User: The target is a barstar domain-containing protein from Facklamia hominis.

Target sequence: MNYILDAVYCQDLKETYDYWIDLFDLPDYTGHNLDALWDAMTDRSYSRIEVNHARLFYEQLAERGLAFLDLLGDLDRDGYHQVIIKW

Starting minibinder: MREELEEIAERQKELKERVKEVRKKISESHEYAEALEEYEEALEELVEKIEEVLASGKASESEKIMLLALSETIVRVFSYSLERVIRMLSQ

Modelled complex:
Amino acid sequence: MNYILDAVYCQDLKETYDYWIDLFDLPDYTGHNLDALWDAMTDRSYSRIEVNHARLFYEQLAERGLAFLDLLGDLDRDGYHQVIIKW
Amino acid sequence: MREELEEIAERQKELKERVKEVRKKISESHEYAEALEEYEEALEELVEKIEEVLASGKASESEKIMLLALSETIVRVFSYSLERVIRMLSQ
Repeated sequence: MNYILDAVYCQDLKETYDYWIDLFDLPDYTGHNLDALWDAMTDRSYSRIEVNHARLFYEQLAERGLAFLDLLGDLDRDGYHQVIIKW
Repeated sequence: MREELEEIAERQKELKERVKEVRKKISESHEYAEALEEYEEALEELVEKIEEVLASGKASESEKIMLLALSETIVRVFSYSLERVIRMLSQ
């Protein structure tokens, strides 16, 4: 399964979690925190995730945006998904 | 904090050159060609930003801390793609 995660929609924390939950069809009870995203993403079938405009995580969310990028990198590193970053 | 940024700028320049060398060894149609192109561009932008901060002398401590964190994140998110290509080339 191929997904496009476009950081243009990640303008604040609430919108980022709402977007992520909708994009990956995560349970609507998914917590708005990184631990909850990690658990949800590692429980899913292997997929290809293309992250478009990835620099916007940093520009729009600063330090908190880097944590989302780190999560994506860790998903790729640990083999849960293929993550392709487009800066 | 200045010394740390200088060291990171040098490491990122070396990494950028390594990415460029690896890119020369794969075709433009390779599945990771675009990812490595993006990596090289991200590293170039990072180095330029660090050097701008160093030259200005005016960035706040929090801006410098954020650049250090950004540097680590860029390496983390691209490193596995680079390692996969290098592994493929060594076979």

Reply: Every structure and binding outcome discussed here is computed rather than measured.

User: Does T73I do anything to binding at all?

Reply: Yes, it is predicted to weaken it greatly. T73, on the binder's third helix, packs against target L66 and L69 and hydrogen-bonds to D70. Isoleucine touches all three but has no hydroxyl for that bond, and a greasy group probably suits the carboxylate poorly. The starting design remains the parent, the best so far.

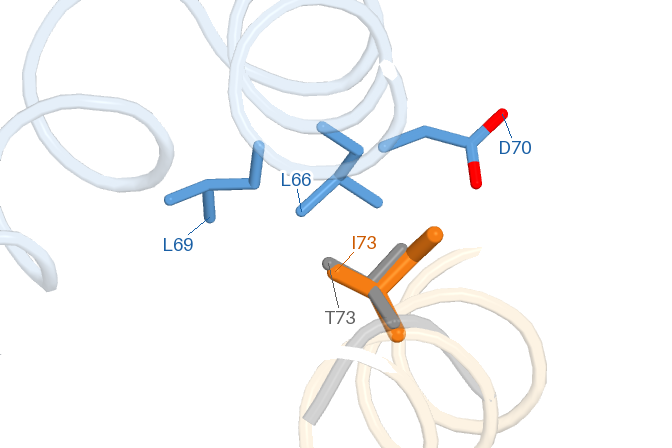
T73I beside target L66, L69 and D70, with the old side chain gray, the new one orange and target residues blue. Here and below, any dashes link polar atoms that lie close in one sampled model; some don't hold up in repeat predictions, and the text doesn't count them.

User: Would Y32V/L70I be worth keeping?

Reply: No, predicted binding declines sharply. In the parent, Y32 on the second helix hydrogen-bonds to target Q82 and packs on I84, while L70 on the third lies against target Y58 and W87. Valine lacks tyrosine's reach and hydroxyl, and isoleucine branches closer to the backbone than leucine. The mutant has no reliable pose, and either replacement could be responsible.

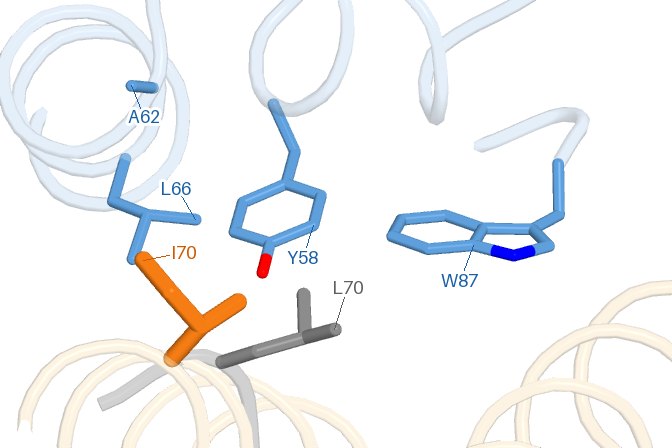
L70I, laid onto the parent's pose, with target Y58, A62, L66 and W87.

User: Is F78R/R84W harmful or helpful to the complex?

Reply: Very harmful, according to the prediction. Binder F78 rests on target I85 and W87, and binder R84 forms a salt bridge with target D76. The mutant puts a charge on a hydrophobic patch and removes one from an ion pair. Either could explain why it finds no convincing placement.

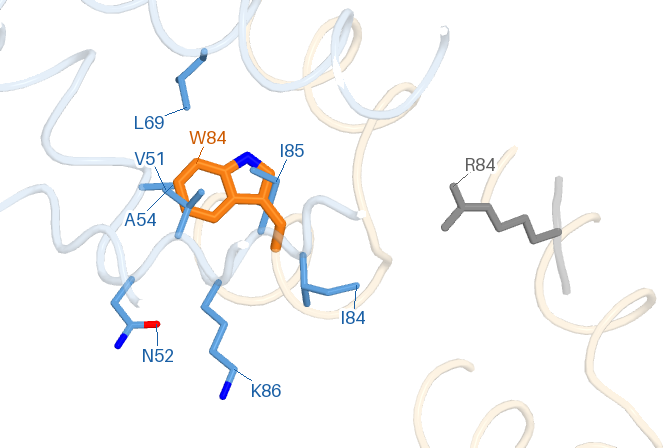
R84W, laid onto the parent's pose, with target residues including L69, I84, I85 and K86.

User: Is A35R/A42H expected to bind less well than the parent?

Reply: Yes, much weaker binding is predicted. Both alanines sit on the binder's second helix, A35 grazing target I84 and A42 packing against target W87. Larger side chains may not fit where the helix passes so close, though the modelled pose is too uncertain to show a particular clash.

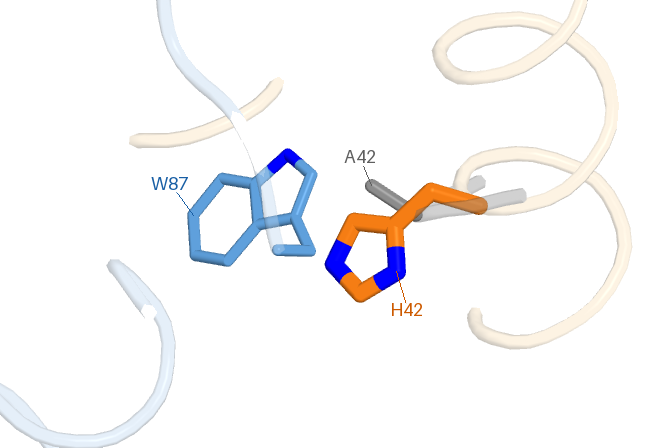
A42H next to target W87.

User: Is S29E/H30F an upgrade or a downgrade?

Reply: Neither; it is predicted to be a sideways move. These binder loop positions make no lasting target contact before or after, so the new charge and ring have no evident partner. Binder E34 stops packing on target K86, at little apparent cost. The parent stays.

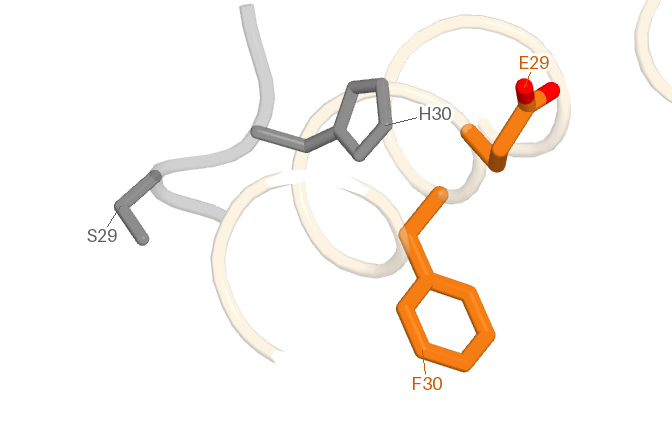
S29E/H30F, with the parent laid onto the mutant's pose and no target residue near enough to draw.

User: Does M66I make any difference?

Reply: Yes, it weakens predicted binding. M66, on the binder's third helix, lies across target Y58, A62 and E63. Isoleucine keeps Y58 and E63 but loses A62. A shorter, branched side chain may fit this spot less well than a long, flexible one.

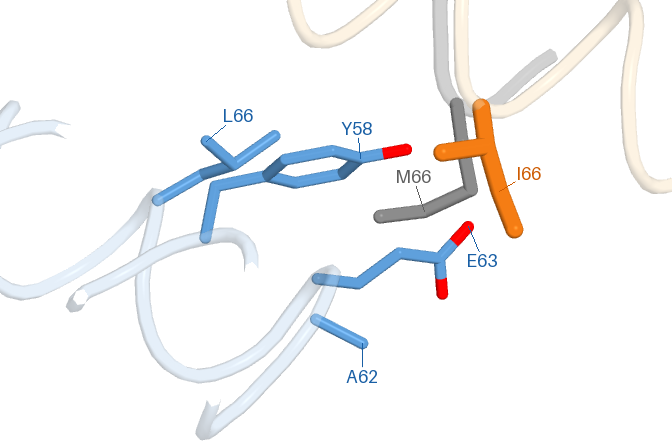
M66I with target Y58, A62, E63 and L66.

User: If K49F/Y80L were adopted, would it be worth keeping?

Reply: No, modelled binding falls steeply. Binder K49 has no steady partner, whereas F49 packs on target R55, and L80 touches target R77 as Y80 does. Elsewhere, however, binder E38 loses its hydrogen bond to the target's W87 backbone, and binder R76 and V77 stop packing on target D70 and L69, respectively. The new contact may come with a less favorable seating, but neither replacement can be singled out.

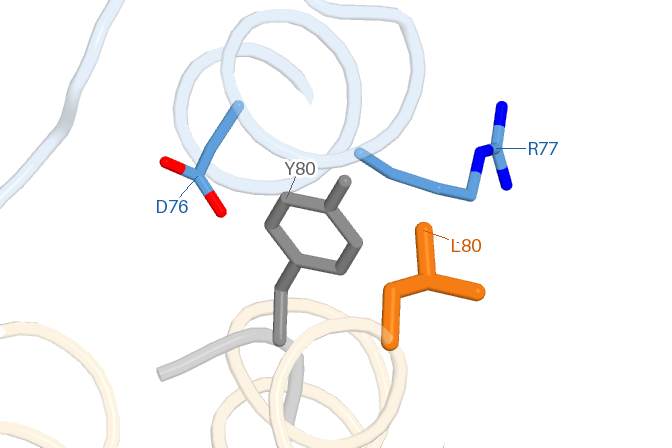
Y80L beside target D76 and R77.

User: Does Y32K/R84Q help or harm the complex?

Reply: It is predicted to harm it badly, leaving no trustworthy pose. Lysine lacks the ring that binder Y32 lays on target I84 while bonding to Q82, and glutamine cannot reproduce binder R84's salt bridge to target D76. Both positions have now appeared in other losing pairs, though neither has been changed alone.

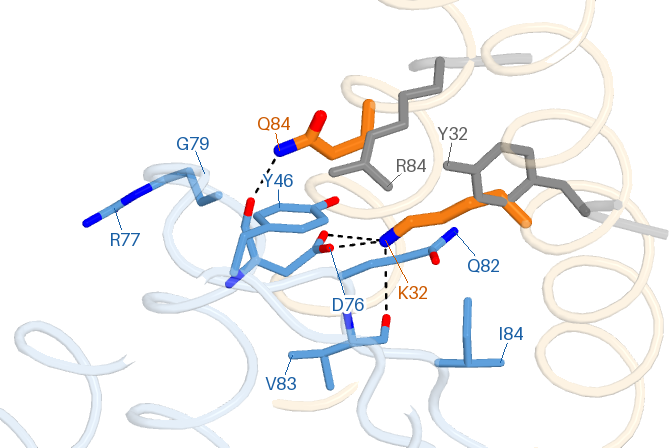
Y32K/R84Q with target residues including D76, Q82 and I84.

User: Is E31K expected to bind less well than the parent?

Reply: No, comparable binding is predicted. Neither glutamate nor lysine at this binder loop position holds a steady target contact here, which probably explains why reversing the charge matters so little. E31 is retained.

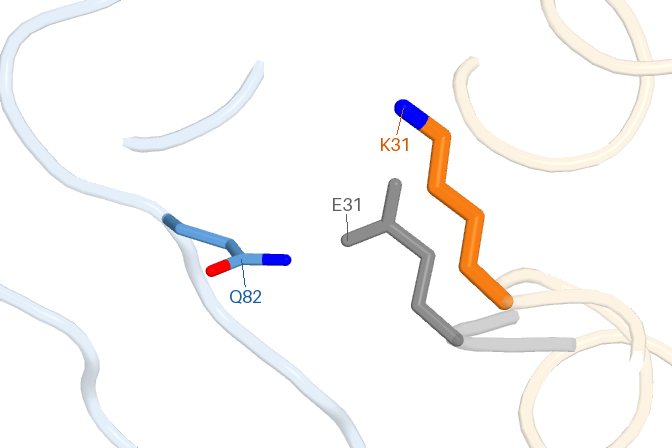
E31K near target Q82.

User: For binding, is E37A/E38D an upgrade or a downgrade?

Reply: A predicted upgrade, and it becomes the parent. Both sit on the binder's second helix, where position 37 has no steady target contact either way. D38 keeps E38's packing on target K86 and its hydrogen bond to the W87 backbone, and now also packs on W87, although binder E45 loses its hydrogen bond to that residue. The shorter side chain may fit more snugly, but alanine's preference for helices could contribute too.

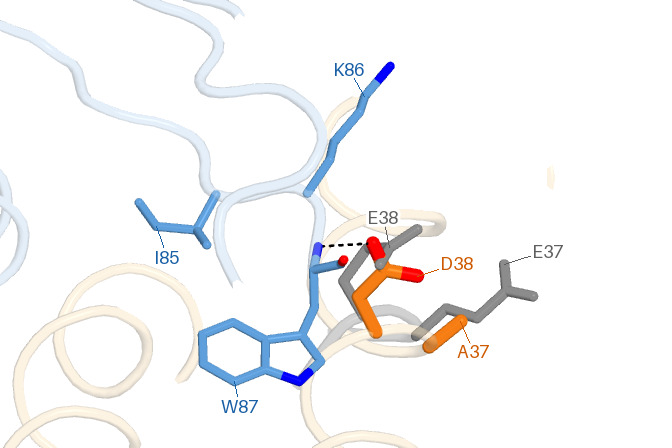
E37A/E38D with target I85, K86 and W87.

User: Does A69S/R76M affect binding at all?

Reply: Yes, it is predicted to weaken it severely, with no dependable pose. On the binder's third helix, A69 only brushes target L66, but R76 forms salt bridges with target D70 and D74. Leaving those acids without their positive partner is the likelier cause, though serine may also unsettle the helix.

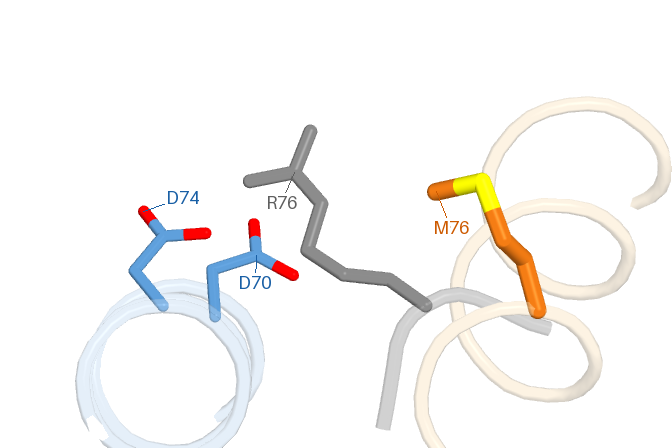
R76M, laid onto the parent's pose, with target D70 and D74.

User: Would M66A/F78K be worth adopting?

Reply: No, computed binding drops a long way, and the binder's placement becomes uncertain. Alanine gives up the length that lets binder M66 reach target Y58 and E63, and lysine replaces the F78 ring on target I85 and W87. As with F78R, a charge probably suits that hydrophobic surface poorly, though both appear only in pairs.

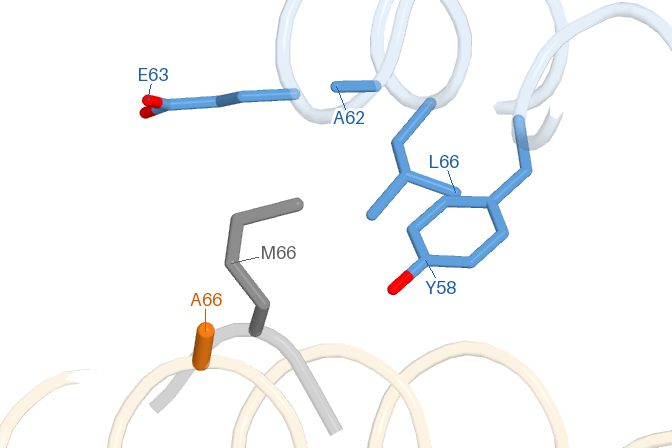
M66A, laid onto the parent's pose, with target Y58, A62, E63 and L66.

User: Is D38V/F78Y helpful or harmful?

Reply: Strongly harmful in the prediction. V38 still touches target K86 but loses the packing and backbone hydrogen bond with W87. Y78 keeps phenylalanine's packing and adds hydrogen bonds to target W87 and the I85 backbone.

Other contacts shift too. Binder E34 gains a salt bridge to target R48 but nears the like-charged E50, binder Y32 leaves target Q82 and I84, and binder E45 loses its salt bridge to target R55. The new bonds apparently do not repay these losses, whichever replacement causes them.

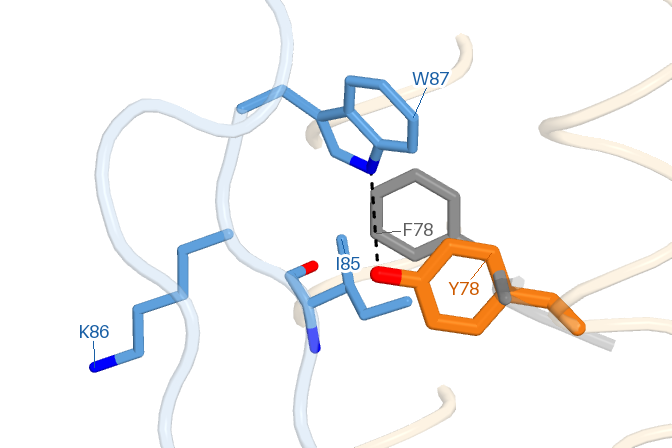
D38V/F78Y, showing F78Y with target I85, K86 and W87.

User: Is M66K/Y80F predicted to bind less well than the parent?

Reply: No, better binding is predicted, and this is the new parent. Binder Y80 packs on target D76 and R77, while F80, without the hydroxyl, packs on G73 and R77. K66 merely skims target Y58, where methionine packs on Y58 and E63, and binder V77 loses target L69. These contacts do not clearly explain the gain. The ring may sit better, or lysine may suit the acidic surroundings of E63.

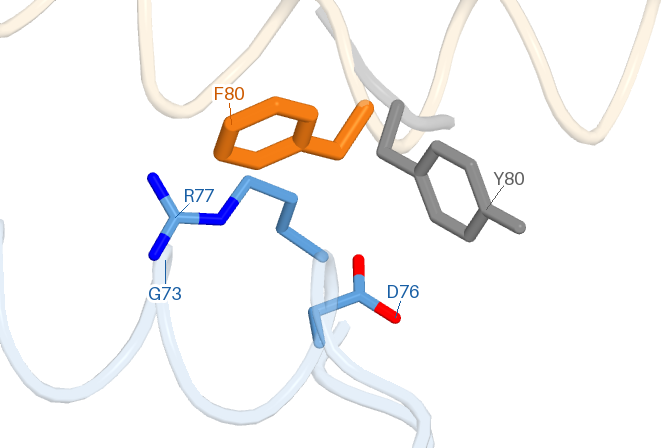
Y80F with target G73, D76 and R77.

User: Is D38T a step up or a step down?

Reply: A large predicted step up, so it is carried forward. Threonine keeps the packing and backbone hydrogen bond with target W87 but lets go of K86. Binder Y39 now packs on target I85 and hydrogen-bonds to its backbone, and binder R84 gains target Q82, while binder T73 and F78 lose target L69 and I85, respectively.

A compact, uncharged hydrogen-bonding group probably lets the second helix settle better against the target's last strand. Valine has a similar shape but no hydroxyl, which fits the earlier loss with D38V/F78Y.

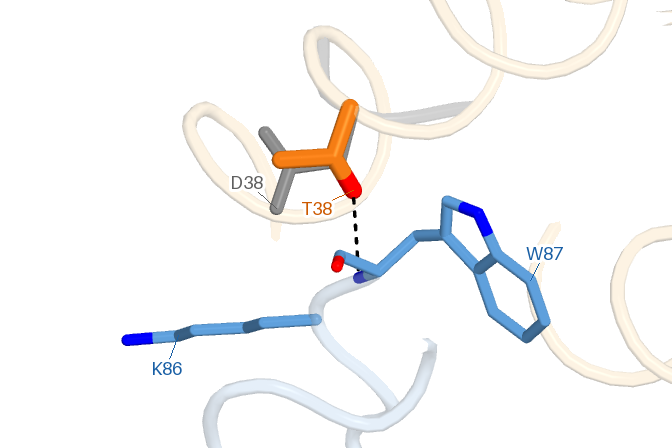
D38T beside target K86 and W87.

User: Does V77Q/S81H do anything to binding?

Reply: Yes, it is predicted to weaken it greatly. Q77 keeps valine's packing on target I85 and adds hydrogen bonds to target D70 and the L69 backbone. Binder S81 only grazes the target, whereas H81 packs on I85 and bonds to its backbone. Yet binder R76 loses its salt bridge to target D74, and binder R84 leaves target Q82. The larger polar groups may crowd the third helix out of position.

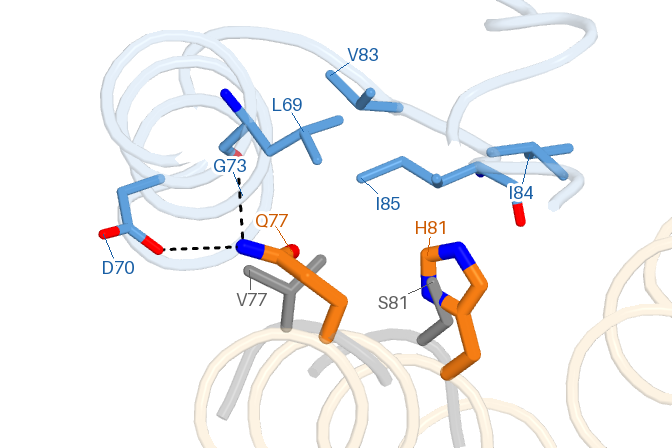
V77Q/S81H with target residues including L69, D70 and I85.

User: Is R84H worth keeping?

Reply: Not especially; predicted binding barely changes, so R84 stays. Histidine trades the salt bridge to target D76 for a hydrogen bond and still packs on target Q82. A polar partner for D76 seems sufficient here, even without a full charge.

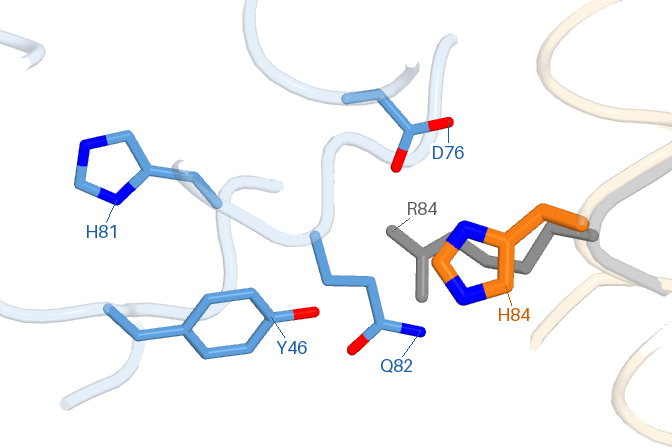
R84H with target Y46, D76, H81 and Q82.

User: Is V77A/F78M harmful or helpful?

Reply: Harmful, as modelled. Alanine hardly reaches target I85, on which binder V77 packs. M78 keeps the contact with target W87 and adds I85, and binder T73 regains target L69, but binder Y39 loses its hold on I85 and binder E31 its contact with target I84. Less bulk and a more flexible side chain may loosen the fit, though their effects cannot be separated.

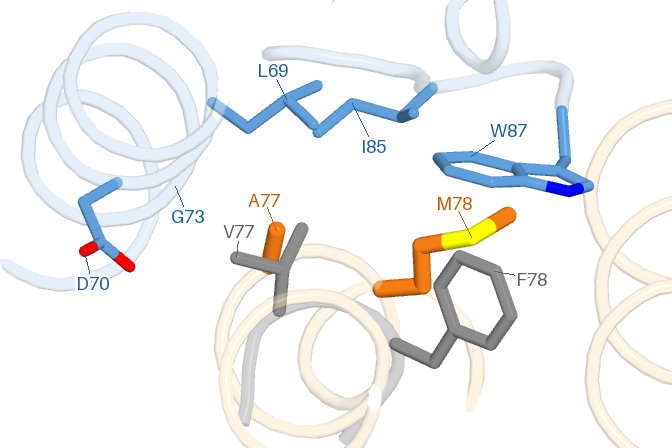
V77A/F78M with target L69, D70, G73, I85 and W87.

User: Which design is best overall, and what does this target want?

Reply: The best carries E37A/E38T/M66K/Y80F. It has a confidently modelled interface and is predicted to bind far better than the start.

Final sequence: MREELEEIAERQKELKERVKEVRKKISESHEYAEALATYEEALEELVEKIEEVLASGKASESEKIKLLALSETIVRVFSFSLERVIRMLSQ

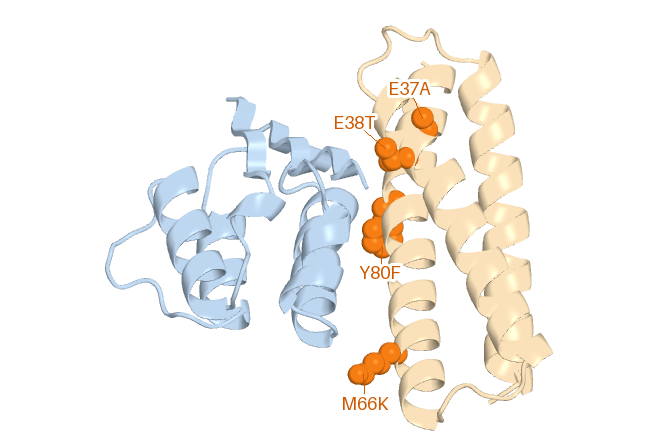
The final complex, with the target pale blue, the binder pale orange and side chains that differ from the start as orange spheres.

The predictions favor a hydrophobic center around target W87, I85 and Y58, covered by binder A42, L70, I74, V77 and F78. Along the target's last strand, they favor compact, polar T38 bonding to the W87 backbone, with binder tyrosines 39 and 32 meeting I85 and Q82/I84.

On the target's helical side, they favor threonine over isoleucine at binder position 73, arginine at 76 for target D70 and D74, and arginine or histidine at 84 for target D76. Binder F80 against target G73 and R77, and K66 beside target E63, are favored as a pair. Binder E31, E34 and E45 line the rim with salt bridges to target R48, K86 and R55, although loop positions 29 to 31 tolerate change in the starting design.

The predictions disfavor isoleucine at binder position 66. On evidence from paired replacements only, they also disfavor charge at 78, bulk at 35 and 42, larger polar groups at 77 and 81, and losing the hydrogen bond at 38 or the charge at 76. New contacts are not favored when they come at the expense of those already holding the helices in place.